Nanobody design against bacterial ribosomal protein uS5

The target is uS5, a protein of the small subunit of the bacterial ribosome.

Target sequence: MSAINPSELDLQEETVIKINRTAKVTSRGKRFRFSALVAIGDAKGHIGIGLGKSNEVISAIQKGKDIARRNIVKIPVINGTVPHKIIGKHGASRVIIKPASPGTGIIAGGGVRAVMEQVGIHNVLTKRYGSKNSSNMVFATLNGLLNLKDAVAIANKRGIRIGEVFS

The site on the target spans a strand from Thr15 to Ile19, the acidic loop before it with Glu13, a helix bearing Val57, Ile58, Ile61, Gln62 and Lys65, and a helical stretch from Gly110 to Glu117. The binder is a nanobody of 121 residues, numbered sequentially rather than by an antibody scheme.

Starting design: QVQLQESGGGLVQAGGSLRLSCAASGTDIRILRMGWYRQAPGKEREFVAAIRSGGGANYADSVKGRFTISRDNAKNTVYLQMNSLKPEDTAVYYCAVLVRNIPRNRMPVYWGQGTQVTVSS

Co-folded model of the target and the binder:
């Protein structure tokens, strides 16, 4: 099982989905810690998600980008959409992801939209349930996308043409 | 630690030109999206121009064709060349470090102190 080499991809500029700041009280005063939730992809089926942490916001973003690049996965995007309905879950969050016809656009909020744009899904219907935490929603979306089956594999399994998978 | 220092503002007659500079310290602008915003008295701060790490630029409609954003990575400095200035361009101009964020595609995370540009008629 080989990792995808991010240097072989034409990666887009990363999307910073959420920055969180926390204060940590030490013996020397208040110090801030930052986390940055980052998505990066090539708009051609590759997507990575990373949560970077640092005491400085630019550094947190760069760490998140580095993590996302190391964890890039391939998603079976077809004709600008997903091949079938899937439900992604993470913690108390669920995201329903359904195929959509051209012209529909991305029907998604916040972090879910960021993931879809980075991976190259242009038409999709989504619905969020449970905890609306940005991190959980993004990872629920990614988990759903990771469980998508290739349209060719579905067609072969059912003995039908690829076009009929979407009907 | 990240500091942005704007310079080059001043008073100029309509139709004139100014070049603003934004010197950065505590970070490497080569890997950053940088931008310019402006705020006229009594108005909200508005987007003017941005430049990506790869050099691509985008502009507010009100300044397209008149303003050019550029960078000098060796000097860690971003510029805004402003030509054909109008009284409506009068504002405090701010340099910013930007990150890409949905839905607006831009999120300022650091600001400079600003430099005043006044365009007399």
């Amino acid at each position: 099982m080989s990792a995808i080499n991010p240097s072989e991809l034409d990666l887009q500029e990363e999307t910073v989905i959420k920055i969180n700041r926390t204060a940590k009280v030490t013996s020397r005063g208040k110090r801030f810690r930052f986390s940055a939730l980052v998505a990066i992809g090539d708009a051609k089926g590759h997507i990575g998600i990373g949560l970077g942490k640092s005491n400085e916001v630019i550094s947190a973003i760069q760490k998140g980008k580095d993590i996302a690049r190391r964890n890039i996965v391939k998603i079976p995007v077809i004709n600008g959409t997903v091949p079938h309905k899937i439900i992604g879950k993470h913690g108390a969050s669920r995201v329903i992801i359904k195929p959509a016809s051209p012209g529909t656009g991305i029907i998604a909020g916040g972090g879910v939209r960021a993931v879809m744009e980075q991976v190259g899904i242009h038409n999709v219907l989504t619905k969020r349930y449970g905890s609306k935490n940005s991190s959980n929603m993004v990872f629920a979306t990614l988990n759903g996308l990771l469980n998508l089956k290739d349209a060719v594999a579905i067609a072969n399994k059912r003995g039908i043409r690829i076009g009929e998978v979407f009907s | 630690q990240v500091q942005l220092q704007e310079s080059g503002g001043g008073l100029v007659q309509a139709g004139g030109s100014l070049r603003l500079s934004c010197a950065a310290s505590g970070t490497d602008i080569r890997i950053l999206r940088m931008g310019w915003y402006r705020q006229a008295p009594g108005k909200e701060r508005e987007f003017v121009a941005a430049i990506r790490s790869g050099g691509g630029a985008n502009y507010a409609d009100s300044v397209k064709g008149r303003f050019t954003i550029s960078r000098d990575n060796a000097k860690n400095t971003v510029y805004l060349q402003m030509n054909s200035l109008k009284p409506e361009d009068t504002a405090v101009y701010y340099c910013a470090v930007l990150v890409r964020n949905i839905p607006r595609n831009r999120m300022p995370v650091y600001w400079g102190q600003g430099t005043q540009v006044t365009v007399s008629s």

All structures and binding outcomes here are predictions, with no measured affinities behind them. Each mutant is made from, and compared with, the best design so far, called the working design.

The first replacement is L32F in CDR1, where leucine rests against the target's Ile58. It is predicted to strengthen binding and is kept. Phenylalanine holds the same contact, while binder Val109 gains the target's Ile61 and binder Met107 loses its Ile19. The larger ring probably covers the hydrophobic helix face better.

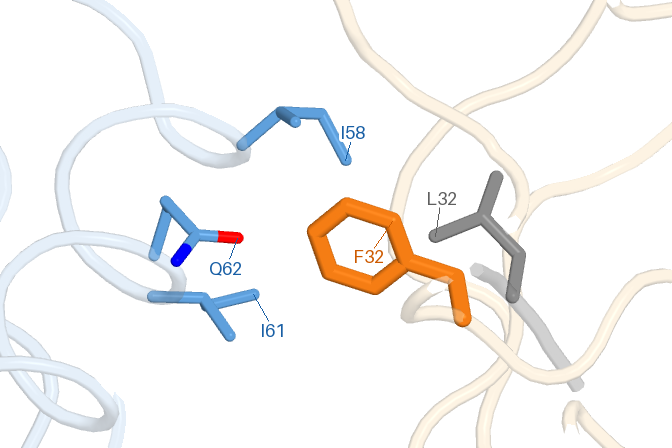
L32F near target Ile58, Ile61 and Gln62, with the old side chain in gray, the new one in orange and target residues in blue. In every panel, a dashed line is a polar contact in that particular model; the description keeps to bonds found in a majority of the models.

I102P and R106L come together in CDR3. Ile102 lies against the target's Thr15, Arg113 and Ala114, and Arg106 has no regular partner. Computed binding goes up, and both are carried forward. Pro102 sits against target Thr15, Ile17 and Gly110, Leu106 stays free, and the salt bridge to target Glu117 passes from binder Arg100 to Arg104. Proline may stiffen the loop, but neither replacement can be credited alone.

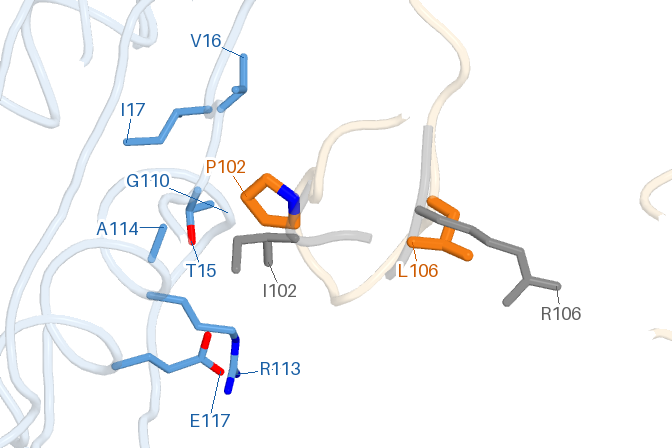
I102P and R106L with target Thr15, Ile17, Gly110 and Glu117.

R30S changes a CDR1 arginine that makes no lasting contact with the target. The mutant is predicted to strengthen binding and becomes the working design. Serine finds no partner either, but binder Thr27 now meets target Ile58, suggesting an indirect effect on how the loop sits.

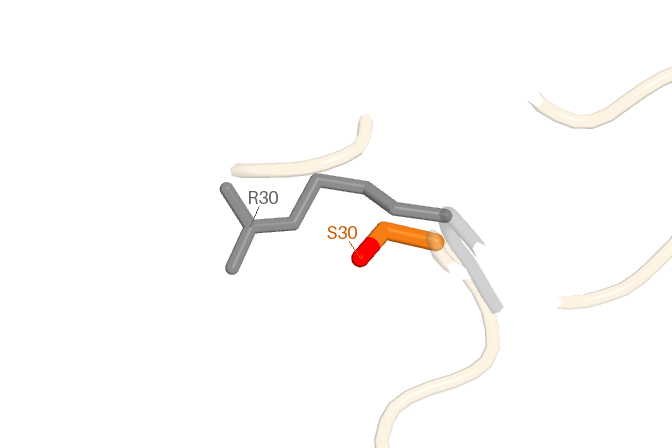
R30S, with no target residue close enough to draw.

I31Y alters the next CDR1 residue, which forms a backbone hydrogen bond with the target's Lys65. Computed binding is essentially unchanged, so isoleucine stays. Tyrosine keeps that bond and adds nothing, as expected if the side chain contributes little contact.

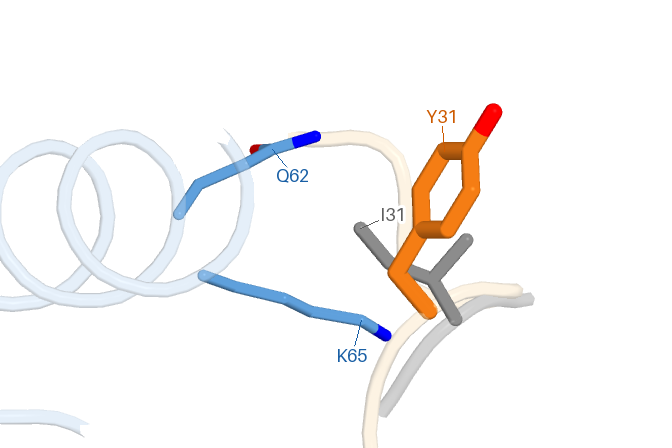
I31Y beside target Gln62 and Lys65.

R33I and R100D replace two arginines facing the target's Glu13. Arg33 in CDR1 forms a salt bridge with it. Arg100 in CDR3 lies against it, bonds to its backbone and pairs backbone to backbone with target Val16. The combination is predicted to weaken binding and is dropped. The Val16 pairing survives, but Ile33 merely rests on Glu13 and Asp100 brings a negative charge close to it. Repulsion is a plausible cause, even though binder Arg52 and Ser53 pick up bonds to Glu13.

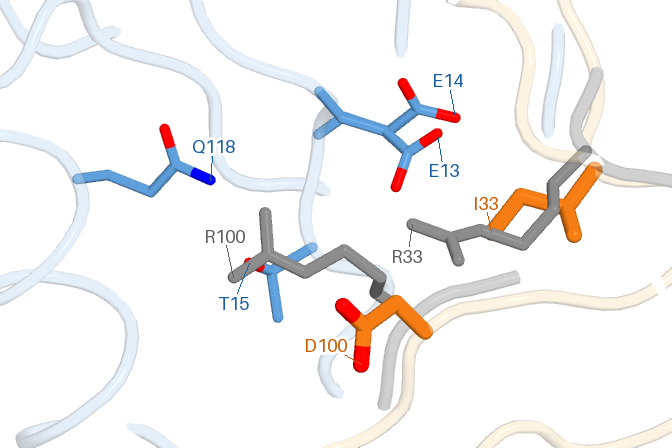
R100D and R33I around target Glu13, Glu14 and Thr15.

R100L changes the same CDR3 arginine, together with Y110I, whose tyrosine touches target Ile58. Computed binding holds steady, and the pair is not adopted. Leu100 loses Glu13 but retains the backbone pairing with Val16, and Ile110 touches the target's Val57 as well as Ile58. Binder Ile31 loses its bond to Lys65. Arginine seems dispensable at position 100, though gains and losses could be cancelling.

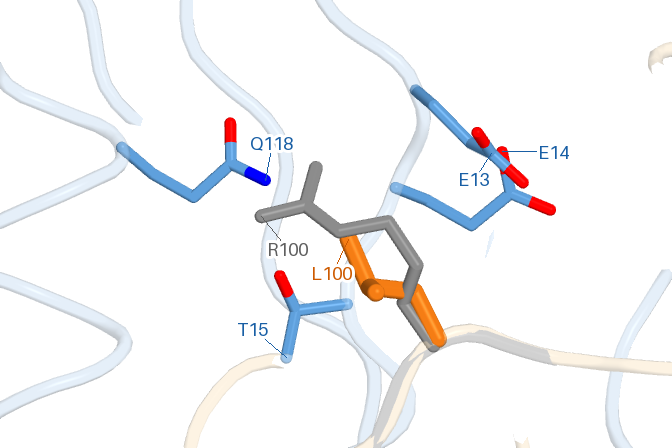
R100L near target Glu13, Glu14 and Thr15.

The next mutant combines F32L, N101S, M107I and V109K. Phe32 and Val109 lie on the target's Ile58 and Ile61 respectively, Asn101 bonds to the backbone of its Val16, and Met107 grazes its Ile19. Computed binding goes down sharply, and all four are discarded. The mutant cannot be placed reliably on the target, so its contacts are unknown. Lysine on a hydrophobic patch is a likely suspect, but is not tested alone.

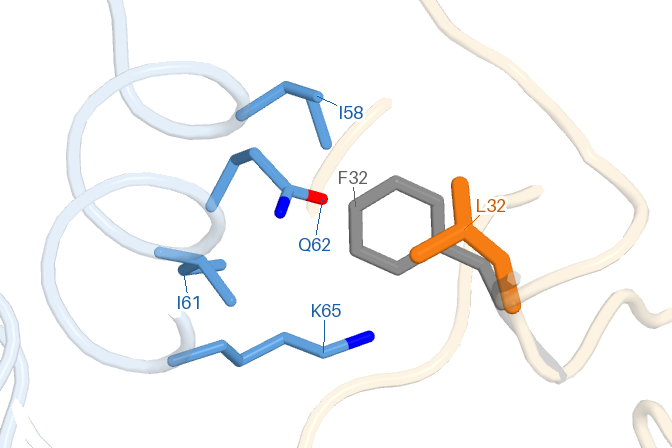
F32L, with the mutant laid onto the earlier design's pose, near target Ile58, Ile61, Gln62 and Lys65.

I31D, R33Y, V99I and Y110F follow. Ile31 and Arg33 hold their bonds to the target's Lys65 and Glu13, Val99 in CDR3 touches its Val16 and Ile61, and Tyr110 its Ile58. This set is predicted to weaken binding and is set aside. Asp31 loses the backbone bond, and Tyr33 trades the salt bridge for a hydrogen bond and packing. Phe110 keeps Ile58 and Ile99 extends to target Ile19, but binder Val109 loses Ile61. Lost polar contacts or crowding by Ile99 could be responsible.

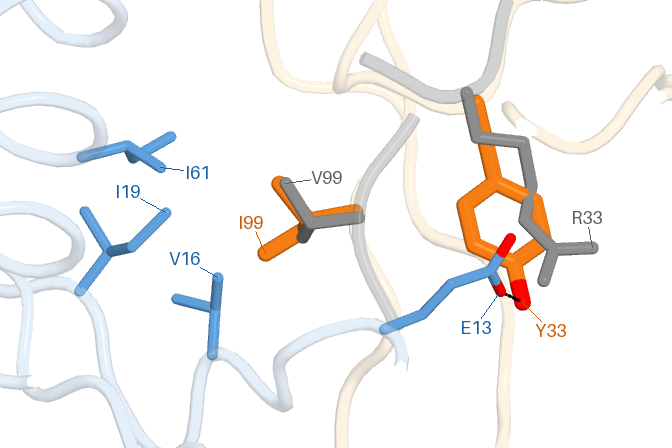
V99I and R33Y with target Glu13, Val16, Ile19 and Ile61.

P102T replaces the proline lying against the target's Thr15, Ile17 and Gly110. Computed binding hardly moves, and proline stays. Threonine makes no consistent contact, which suggests that neither the proline ring nor its packing is essential.

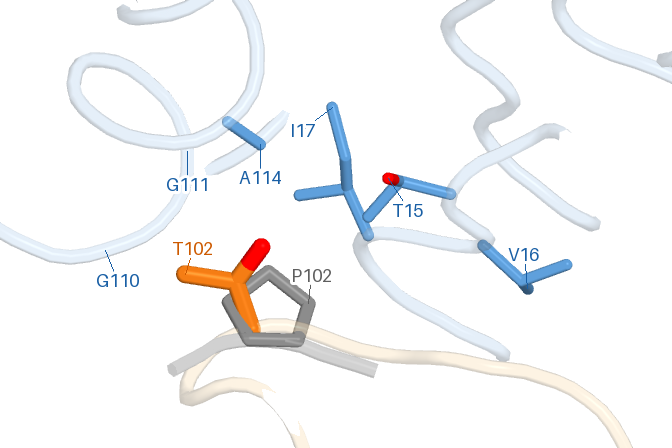
P102T near target Thr15, Ile17 and Gly110.

I31G strips the side chain from the residue whose backbone bonds to target Lys65. It is predicted to strengthen binding and joins the working design. The bond remains, while binder Arg104 loses its salt bridge to target Glu117. The contacts do not explain the gain; glycine may let CDR1 take a less strained shape.

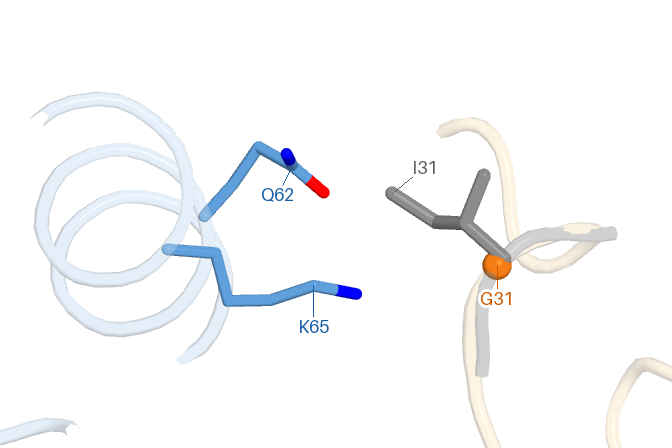
I31G beside target Gln62 and Lys65.

G31A, F32H, R33H and R52E are made together. Gly31 bonds to the target's Lys65, Phe32 covers its Ile58 and Ile61, Arg33 pairs with its Glu13, and Arg52 in CDR2 brushes that same glutamate. Computed binding goes down, and none is kept. Ala31 and Glu52 have no stable contacts, His32 only skims Ile58, and His33 hydrogen-bonds to Glu13, whose salt bridge passes to binder Arg100. Poorer coverage of the helix may matter, especially as binder Thr27 also leaves Ile58.

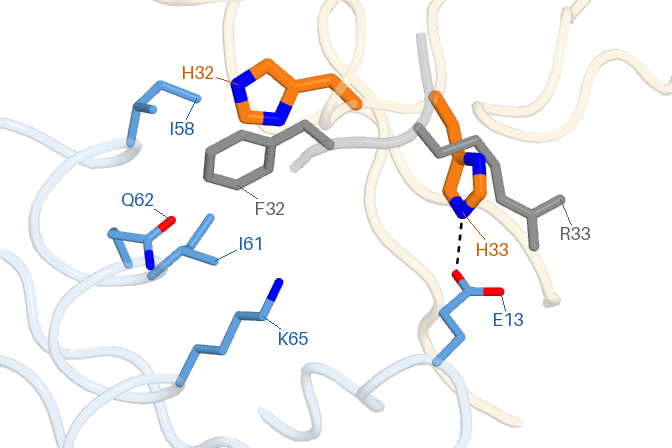
F32H and R33H with target Glu13, Ile58, Ile61 and Lys65.

F32L on its own replaces the ring on target Ile58 and Ile61. The mutant is predicted to leave binding about the same, so phenylalanine stays. Leucine shifts to the target's Gln62, with which binder Asp28 gains a backbone hydrogen bond. That may offset the lost packing, and the earlier advantage of phenylalanine appears to depend on the surrounding residues.

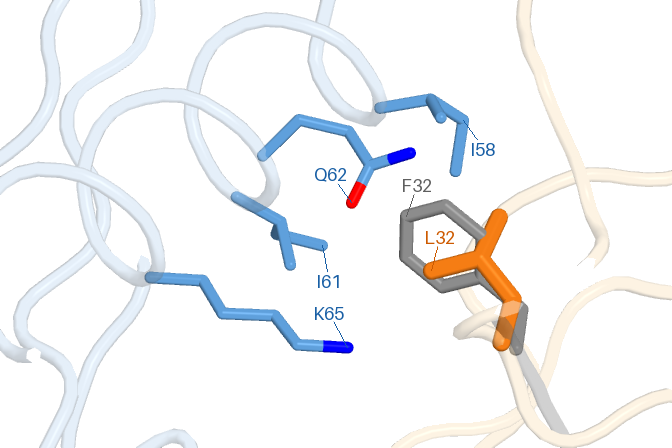
F32L near target Ile58, Ile61, Gln62 and Lys65.

A57T changes a CDR2 alanine with no regular target contact. Computed binding stays level, and alanine is retained. Threonine is equally unengaged. Binder Arg104 regains its salt bridge to target Glu117, so that bridge seems to count for little.

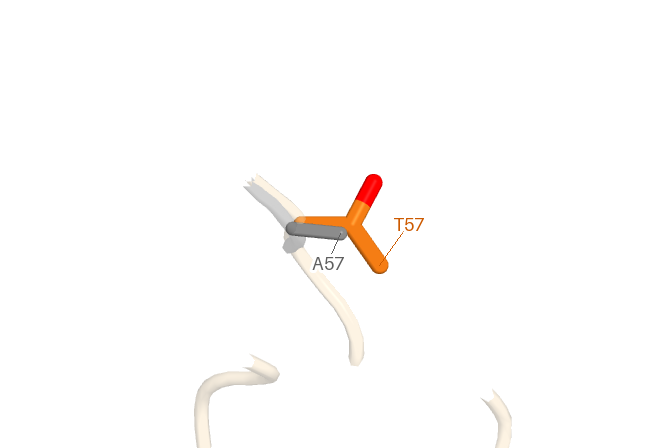
A57T, with no target residue within drawing range.

F32N and R52Y replace the phenylalanine on target Ile58 and Ile61 and the arginine at the edge of target Glu13. Together they are predicted to weaken binding greatly and are dropped. Asn32 leaves both isoleucines and only brushes the target's Lys65, binder Gly31 loses its bond to that lysine, and Tyr52 finds no partner. A small polar residue probably cannot cover the hydrophobic face, though R52Y may share the cost.

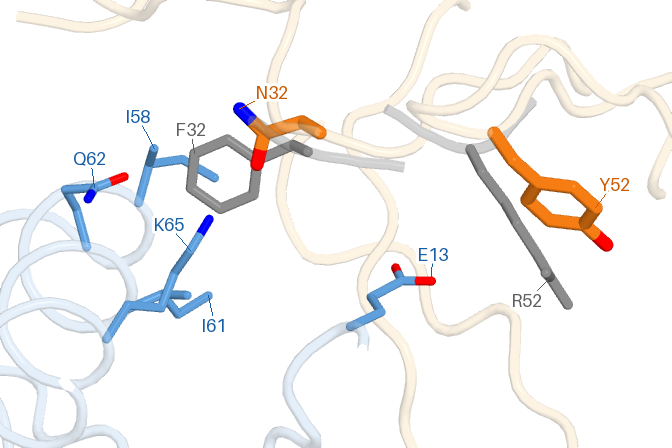
F32N and R52Y with target Glu13, Ile58, Ile61 and Lys65.

Another mutant carries F32Y, R33G, V97T and V109Y. Phe32 and Arg33 make the contacts just described, while in CDR3 Val97 touches target Ile58 and Val109 touches target Ile19 and Ile61. Computed binding falls steeply, and the working design stands. No dependable binding arrangement emerges. Added bulk and hydroxyl groups may disrupt the hydrophobic contact, and glycine offers Glu13 no side chain, but these effects cannot be separated.

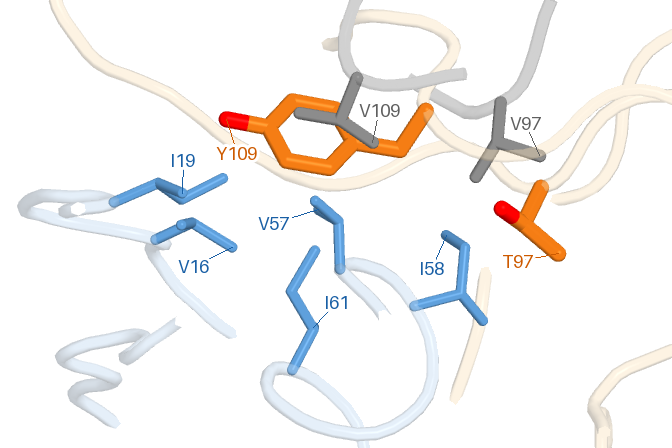
V109Y and V97T near target Val16, Ile19, Val57, Ile58 and Ile61.

R33N, R100T, P103G and M107V come next. Both arginines engage the target's Glu13, with Arg100 also paired to its Val16, while Pro103 and Met107 in CDR3 graze its Arg113 and Ile19 respectively. Computed binding goes up, and all four enter the working design. Asn33 and Thr100 hydrogen-bond to Glu13, the Val16 pairing persists, and Gly103 and Val107 make no steady contact. Binder Arg52 and Arg104 form salt bridges with target Glu13 and Glu117, while binder Asn101 loses its bonds to the strand. Shorter polar side chains may give Arg52 room to reach Glu13, although no single replacement is isolated.

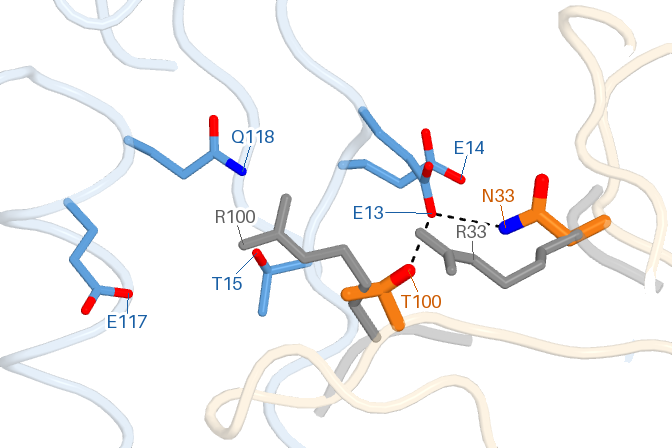
R100T and R33N around target Glu13, Thr15 and Glu117.

T27V and F32Q both fall in CDR1, where Thr27 touches target Ile58 and Phe32 covers target Ile58, Ile61 and Gln62. The pair is predicted to weaken binding and is not kept. Val27 holds Ile58, but Gln32 makes only glancing contact with the target's Gln62 and Lys65. Lost hydrophobic packing at position 32 is the likelier cause.

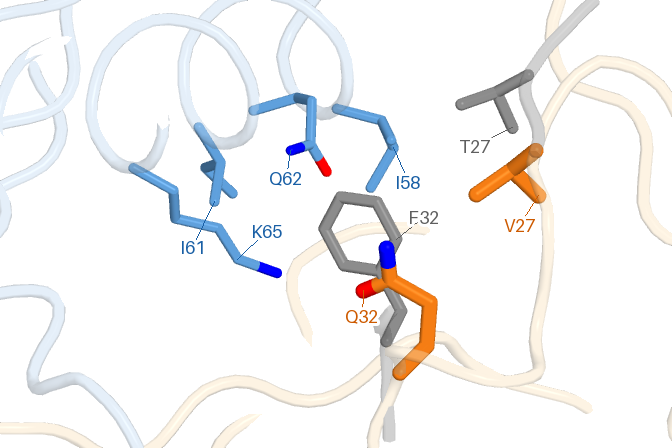
F32Q and T27V near target Ile58, Ile61, Gln62 and Lys65.

The best design overall carries R30S, I31G, L32F, R33N, R100T, I102P, P103G, R106L and M107V. It is predicted to bind far more strongly than the starting design, with a confidently modelled interface.

Final design: QVQLQESGGGLVQAGGSLRLSCAASGTDISGFNMGWYRQAPGKEREFVAAIRSGGGANYADSVKGRFTISRDNAKNTVYLQMNSLKPEDTAVYYCAVLVTNPGRNLVPVYWGQGTQVTVSS

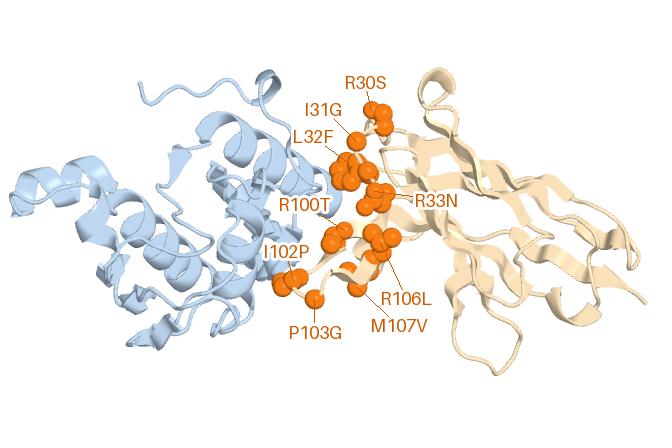
The whole final complex, with the target in pale blue, the binder in pale orange and side chains that differ from the start as orange spheres.

The predictions favor a binder that covers the target's Val57, Ile58 and Ile61 with largely hydrophobic side chains, here Phe32, Val97, Val99, Val109 and Tyr110, helped by Val2 and Thr27. Position 32 suits phenylalanine, or leucine in some settings. Every mutant with histidine, asparagine, glutamine or tyrosine there, or with lysine or tyrosine at 109, has weaker computed binding, though each also carries other replacements.

At the target's strand, the predictions favor backbone pairing of binder position 100 with Val16, and polar partners for nearby Glu13, here Asn33, Thr100 and Arg52. Acidic side chains near that glutamate appear best avoided. Glycine is preferred at binder position 31, whose backbone meets target Lys65, and serine over arginine at 30. The packing of binder Pro102 and the salt bridge to target Glu117 appear optional.